The binder covered a largely helical surface of a PapB/FocB family fimbrial expression transcriptional regulator from Escherichia, where a loop bearing a proline and a tyrosine lay beside a stretch of hydrophobic side chains. Every structure and binding effect described here was predicted by computer, and none was measured in a laboratory.

The target sequence was: MQARYFELILELTPVYSERVIDALRDFLVMGVNRKEACFRNDVSLAYFSIVLKKFKHAESVVYKIHNNHAEDIDELPYIRRVFLTKKKTGEDRWI

The starting binder, a 90-residue miniprotein, was: SDLFDEDDESGYYFLLAIAYVRAQPASSFSAEDIEALRRLIDRGERAAERQLRREGLADDPRARRIAERRYERAREIVERKDRERRREAQ

Co-folded model of the target and the binder:
């Protein structure tokens, strides 16, 4: 994966830890295997798997937007309605 | 879907919503939509603050700056969209 593309997708993720970002970059950009990327950056394999899934999902959303398939984004109705009005406790919901 | 969890601590849906907004024409948004997006950004920042604390990063200035810049950019996108919407309505 190109480094510039990685940085653009990363901007759409909730990943804020430099160690985790460096592990993702080592794996996705530099081609370092998963175990080594996690080990050298002090990131657990379990947590890395969670954030990698979020990164891949952000990619899929961008792909759908770019290819005029935005209607295929499963979260879109919830993004516009539920997140904008819903409280964490679920007391108020937008539908 | 089951992937859309109310208790999602990551806040990743908020940033994905902004990517969608960036790609849509300004005529797609009402004034109510713009206000809802402003509230979405505020909620996303709160979720990011909670995530920073859970991950032990609340006092990490680099992690805080990364989060702040993402939501600052999100606000710029929404405000630009609002300006475009208003101009097209004239």
């Amino acid at each position: 994966m190109q480094a510039r593309y990685f940085e653009l997708i990363l901007e759409l993720t909730p990943v804020y830890s430099e160690r985790v970002i460096d592990a993702l970059r080592d794996f996705l950009v530099m081609g370092v295997n998963r175990k080594e990327a996690c080990f050298r950056n002090d990131v657990s394999l379990a947590y890395f798997s969670i954030v990698l899934k979020k990164f891949k999902h952000a990619e899929s959303v961008v792909y759908k937007i770019h290819n005029n398939h935005a209607e295929d984004i499963d979260e879109l109705p919830y993004i516009r309605r539920v997140f904008l009005t819903k409280k964490k406790t679920g007391e108020d919901r937008w539908i | 879907s089951d992937l859309f969890d109310e208790d999602d601590e990551s806040g990743y849906y908020f940033l994905l919503a902004i990517a969608y907004v960036r790609a849509q024409p300004a005529s797609s948004f009402s004034a109510e939509d713009i206000e809802a997006l402003r509230r979405l950004i505020d909620r996303g920042e709160r979720a990011a603050e909670r995530q920073l604390r859970r991950e032990g990063l609340a006092d990490d200035p680099r992690a805080r700056r990364i989060a702040e810049r993402r939501y600052e950019r999100a606000r710029e996108i929404v405000e630009r969209k609002d300006r475009e919407r208003r101009r097209e309505a004239q």

The binder's first helix lay across target L12, P14 and neighbouring helices, while its second and third helices surrounded target Y16. Each new design was made from, and compared with, the best so far, called the working design.

The complex between the target and the E6Q variant was predicted to be about as tight as the starting one. Neither glutamate nor glutamine at this first-helix position held a lasting contact, which may be why the charge mattered little. The binder shifted, bringing its Y20 against target I79 and its F29 against target F83, but the replacement was not kept.

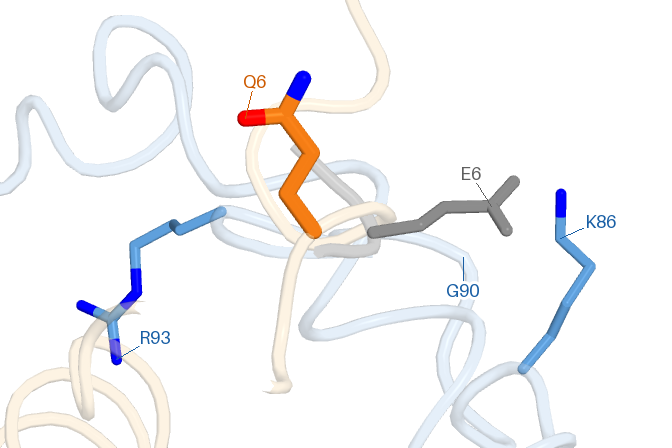
E6Q with target K86, G90 and R93, showing the old side chain in gray, the new one in orange and target residues in blue. Here and below, any dashes link polar atoms that lie close in one sampled model; the text goes by what most predictions agree on, which may be fewer bonds.

For D7Q with E55A, the predicted outcome was a loss of affinity. Position 7, in the first helix, had no stable contact either way. In the second helix, alanine gave up the hydrogen bond from E55 to target Y47. That was a plausible cost, although the two replacements were not separated, and both were dropped.

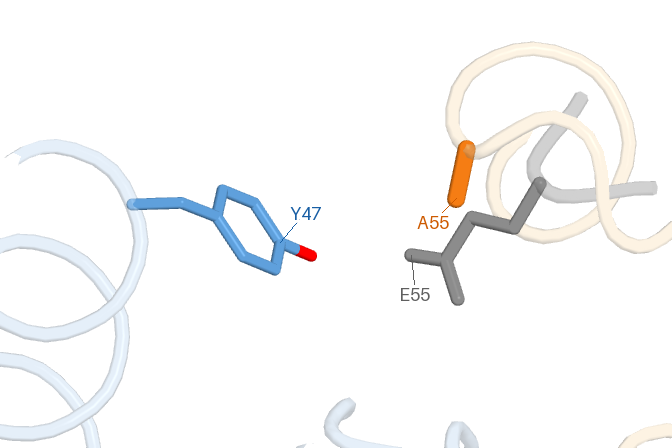
E55A with target Y47.

The L57T replacement left predicted affinity about the same. In this binder loop, threonine rested against target S17 as leucine had. Hydrogen bonds appeared from binder Q51 to target Y47 and from binder E55 to the backbone of target Y16 and S17, yet they brought no clear benefit, and leucine stayed.

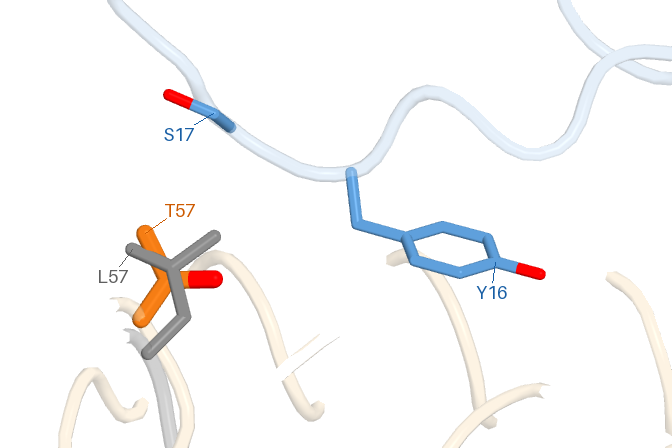
L57T with target Y16 and S17.

When it came to S10N with A63L, modelled binding got far worse. S10, in the first helix, had only grazed target P14, whereas A63, in the third, had sat against target Y16. The variant could not be placed reliably, so its contacts were unknown. Leucine may have crowded the tyrosine, but a contribution from S10N could not be excluded. Neither was kept.

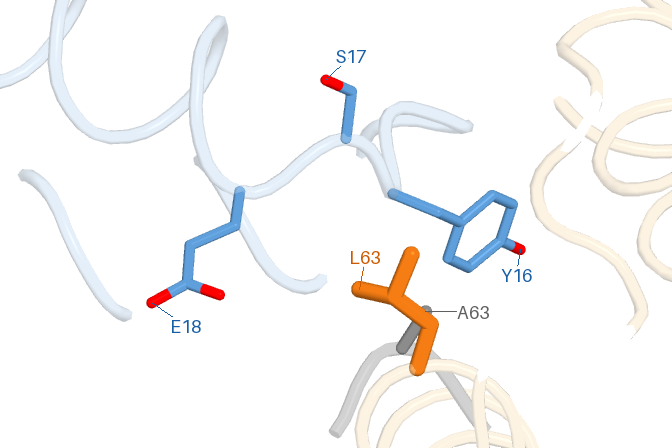
A63L with target Y16, S17 and E18.

The A63I variant was predicted to bind far less tightly than the working design. Again no dependable arrangement of the complex emerged, this time from a single replacement. Both larger side chains tried here had accompanied a severe loss, suggesting that the space beside target Y16 had room only for a small one. Alanine remained.

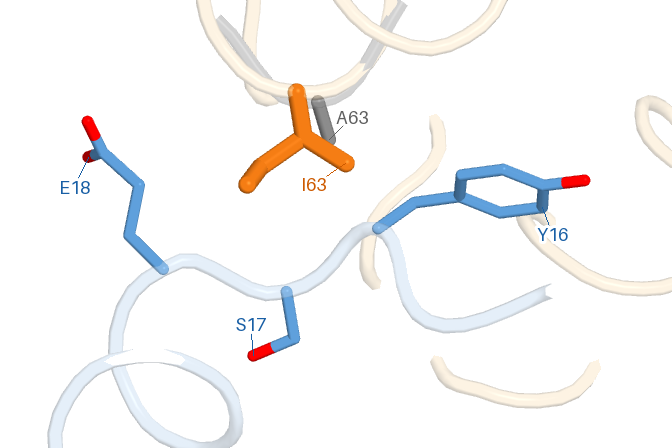
A63I laid onto the earlier design's pose, with target Y16, S17 and E18.

For Y12F, the prediction was a gain of affinity. Tyrosine in the binder's first helix had touched target P14 and H57. Phenylalanine kept those partners and also reached target L12, T13 and K54, while binder R73 met target E11. Losing the hydroxyl perhaps let the ring settle more fully against the nonpolar parts of this patch. This became the working design.

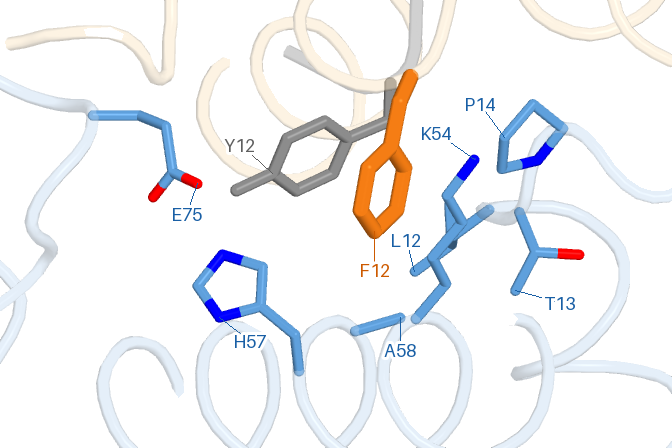
Y12F with target L12, T13, P14, K54 and H57.

Together, L15K and A23M severely compromised predicted affinity. Both lay in the first helix. Leucine had contacted target L12 and T13; lysine kept the former and hydrogen-bonded to the backbone of target E11. Methionine lost alanine's faint touch on target I65. The binder moved, and although its E55 settled against target Y47, its F12 left target T13 and K54 and its S10 left target P14. A charge in a hydrophobic contact or the added bulk at position 23 could have been responsible, and the pair was discarded.

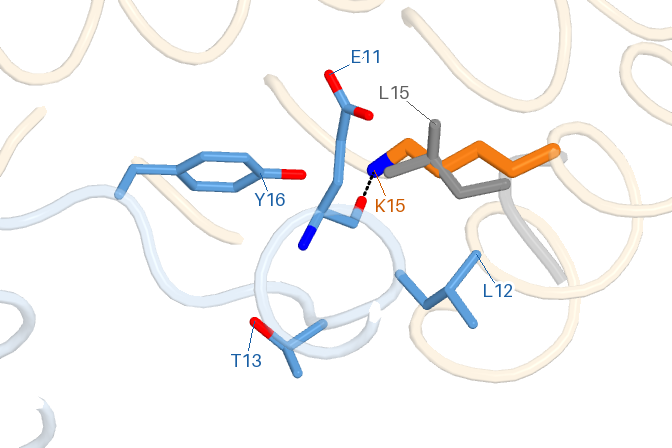
L15K with target E11, L12, T13 and Y16.

With F12L and L15F, computed binding got worse. Leucine at position 12 only brushed target P14 and H57, giving up the ring's broad contact. Phenylalanine at position 15 kept target L12 and T13 and added P14, which binder S10 lost. A ring one turn along the helix apparently did not make up for the one removed, and the working design stood.

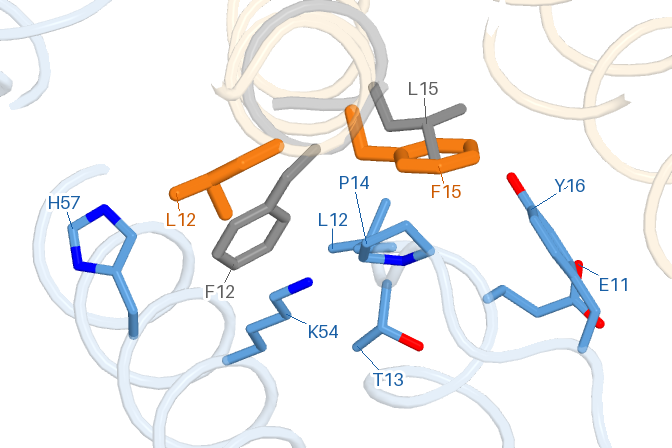
F12L and L15F with target L12, T13, P14, K54 and H57.

The complex with the F14A variant was predicted to be tighter than that of the working design. This first-helix phenylalanine had no persistent contact, and alanine came only just within reach of target Y78. Contacts from binder Y20 to target L76 and from binder R73 to target E11 disappeared. The contacts did not explain the gain, but F14A was carried forward alongside Y12F.

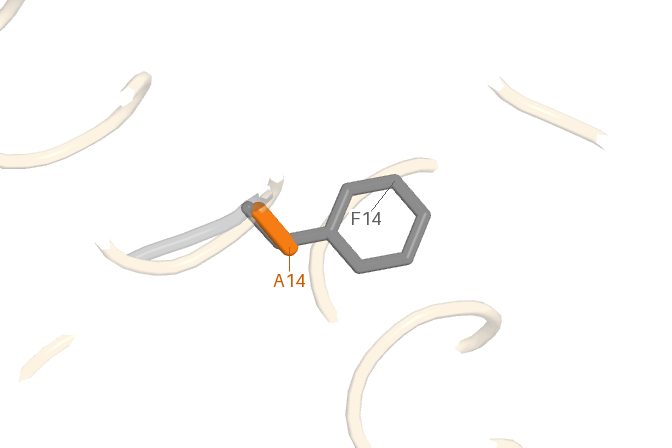
F14A, with no target residue close enough to be drawn.

For L3F with D8E, the predicted outcome was higher affinity. In the binder's opening loop, L3 had leaned on target P77, whereas F3 lay against target K53 and H57. In the first helix, D8 had lacked a regular partner, but the longer E8 touched target P14 and formed a salt bridge with target K54. The binder repositioned, so that its F4 gained target P14 and K54 and its F12 exchanged target P14, K54 and H57 for V61. Aromatic packing and charge pairing may both have helped, and the two replacements entered the working design together.

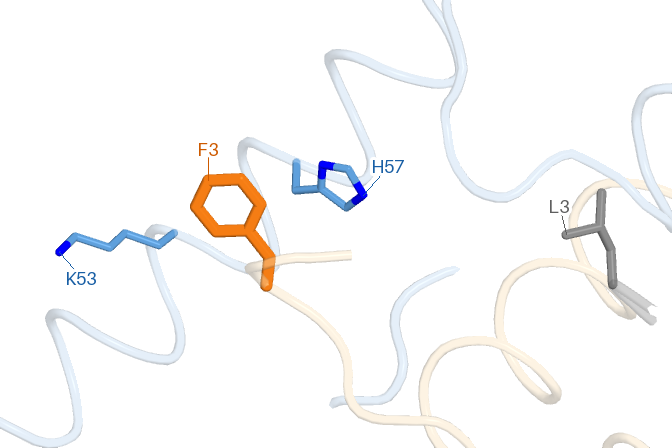
L3F with target K53 and H57, the old binder laid onto the new pose.

The F4L and D33A replacements lowered predicted affinity. Leucine in the opening loop kept phenylalanine's partners, target P14, K54 and H57. In the second helix, alanine traded the salt bridge between D33 and target R93 for contact with target I95, and binder Y13 lost target I79. Either the smaller loop side chain or the missing charge pair could have mattered, and neither replacement was adopted.

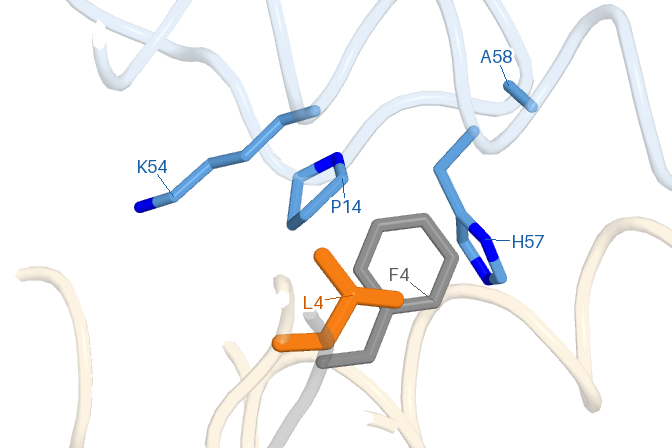
F4L with target P14, K54, H57 and A58.

As for F12Y, modelled binding stayed about where it was. Phenylalanine had been touching target L12, A58 and V61. Tyrosine contacted target L12, T13, P14, H57 and A58, with hydrogen bonds to H57 and the backbone of A58. Among other adjustments, binder L16 moved from target I65 to V61. With partners available in this pose, the hydroxyl may have repaid the cost of leaving water, which would explain why the earlier preference for phenylalanine had faded. F12 was retained.

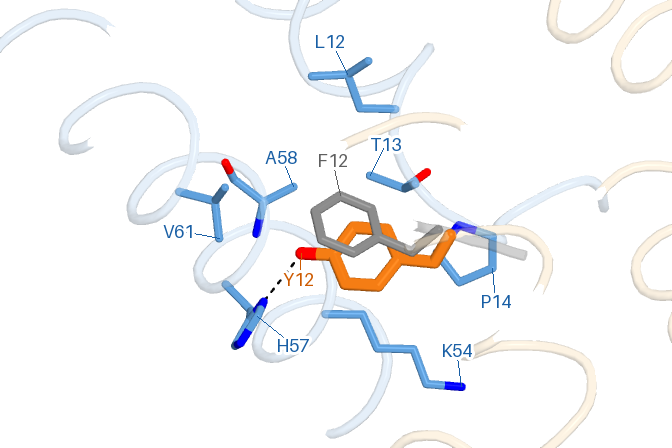
F12Y with target L12, T13, P14, H57, A58 and V61.

The F4Y variant was expected to bind about as tightly as the working design. Its ring stayed against target P14, K54 and H57 and added a hydrogen bond to the backbone of K54. Such a bond may merely substitute for one to water, and the replacement was not taken up.

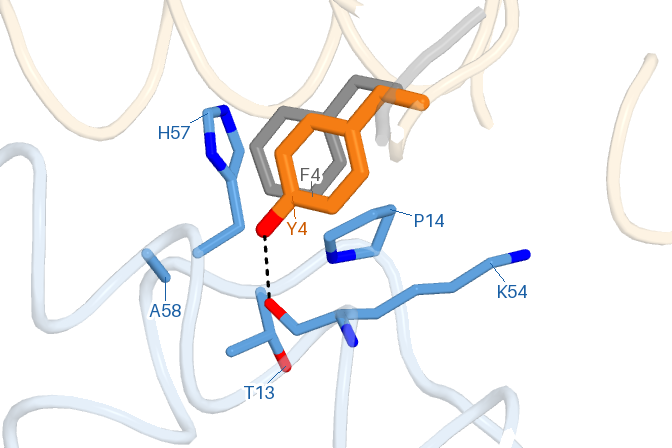
F4Y with target P14, K54 and H57.

For F12Y with L52A, the prediction was a large loss of affinity. Tyrosine again hydrogen-bonded to target H57 and touched target P14 and A58, but lacked phenylalanine's contacts with target L12 and V61. In the second helix, alanine no longer reached target Y16 as L52 had. The binder shifted, and new contacts, including its L37 with target F83, did not compensate. Because F12Y alone had been neutral, the loss pointed to L52A, probably through opening the pocket around target Y16. The pair was set aside.

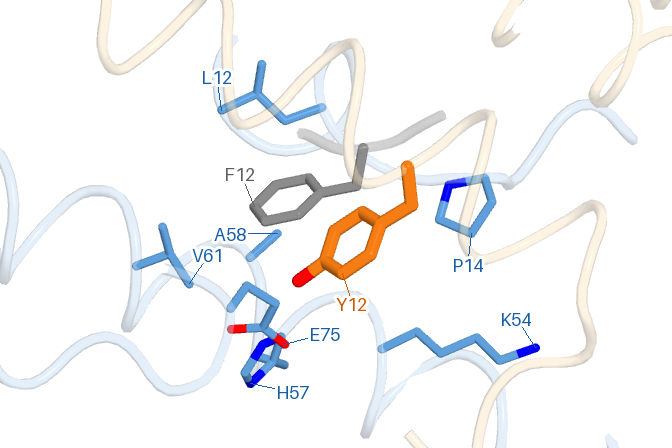
F12Y with target L12, P14, H57, A58 and V61.

The Y71F replacement had little effect on predicted affinity. Either ring at this third-helix position only skimmed target Y16, so the hydroxyl seemed dispensable. Binder I66 picked up a contact with target I21, but the working design was unchanged.

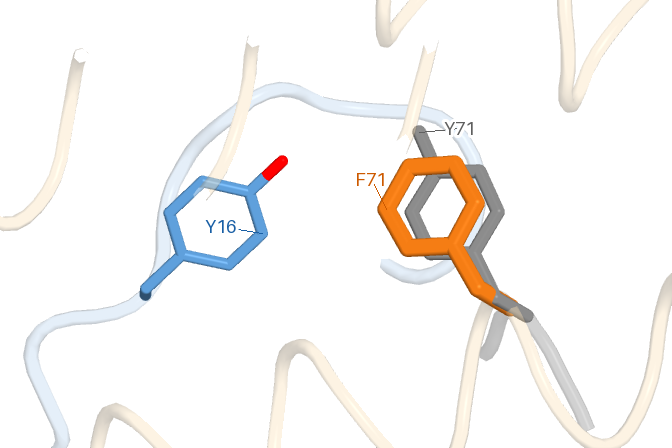
Y71F with target Y16.

When it came to L15M, computed binding held roughly steady. Methionine in the first helix lay against target L12 just as leucine had, suggesting that a similarly sized nonpolar side chain could do the same job. Leucine was kept.

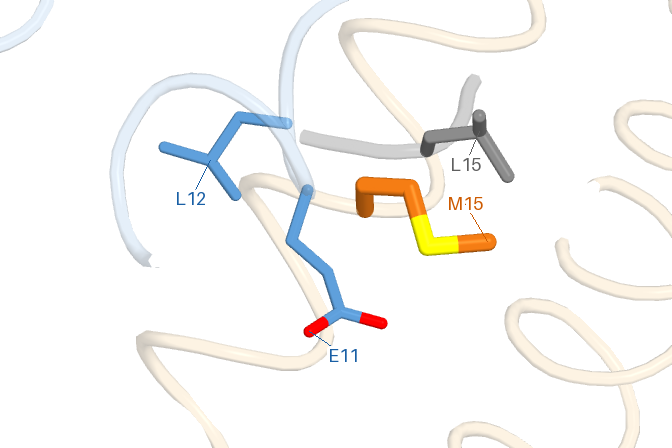
L15M with target E11 and L12.

The best design overall carried L3F, D8E, Y12F and F14A. It was predicted to bind far better than the start, with a confidently modelled interface. Its sequence was: SDFFDEDEESGFYALLAIAYVRAQPASSFSAEDIEALRRLIDRGERAAERQLRREGLADDPRARRIAERRYERAREIVERKDRERRREAQ

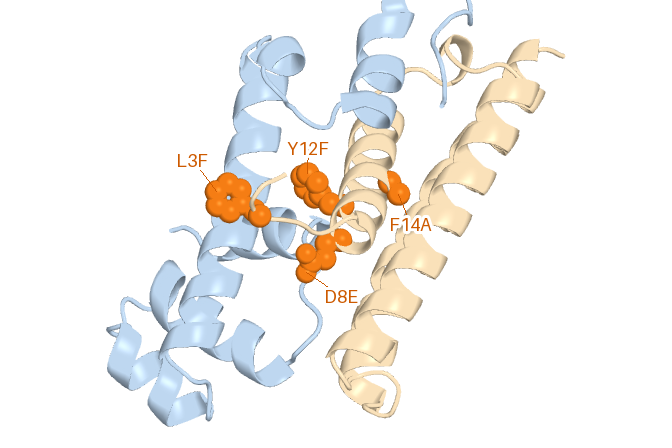
The whole final complex, with the target in pale blue, the binder in pale orange and the side chains that differ from the start as orange spheres.

Taken together, the predictions favored a close-fitting pocket around target Y16, formed by binder A48, Q51, L52, A63, I66, A67 and R70. Size appeared to matter in both directions, with a small alanine preferred at position 63 and leucine's bulk at 52. Around the pocket, binder Q51 and R70 hydrogen-bonded to the target backbone, and binder R62 and R73 paired with target E18 and E11, although these positions were never varied.

On the patch formed by target L12, P14, K53, K54, H57, A58 and V61, the predictions favored aromatic rings at binder positions 3, 4 and 12 and a glutamate at 8 within reach of target K54, with the evidence for 3 and 8 coming only as a pair. In the final setting, phenylalanine or tyrosine served at 4 or 12, and leucine or methionine at 15. Alanine was preferred to phenylalanine at 14, for no evident reason. Binder Y13, L16, Y20, L37 and L40, also unvaried, extended the hydrophobic contact toward the target's C-terminus.

The models argued most clearly against enlarging binder position 63 or shrinking 52. More tentatively, since these changes came in pairs, they disfavored lysine at 15, leucine in place of the ring at 4 or 12, and removal of the acidic side chains at 33 and 55. Added hydrogen bonds were not in themselves enough to improve predicted binding.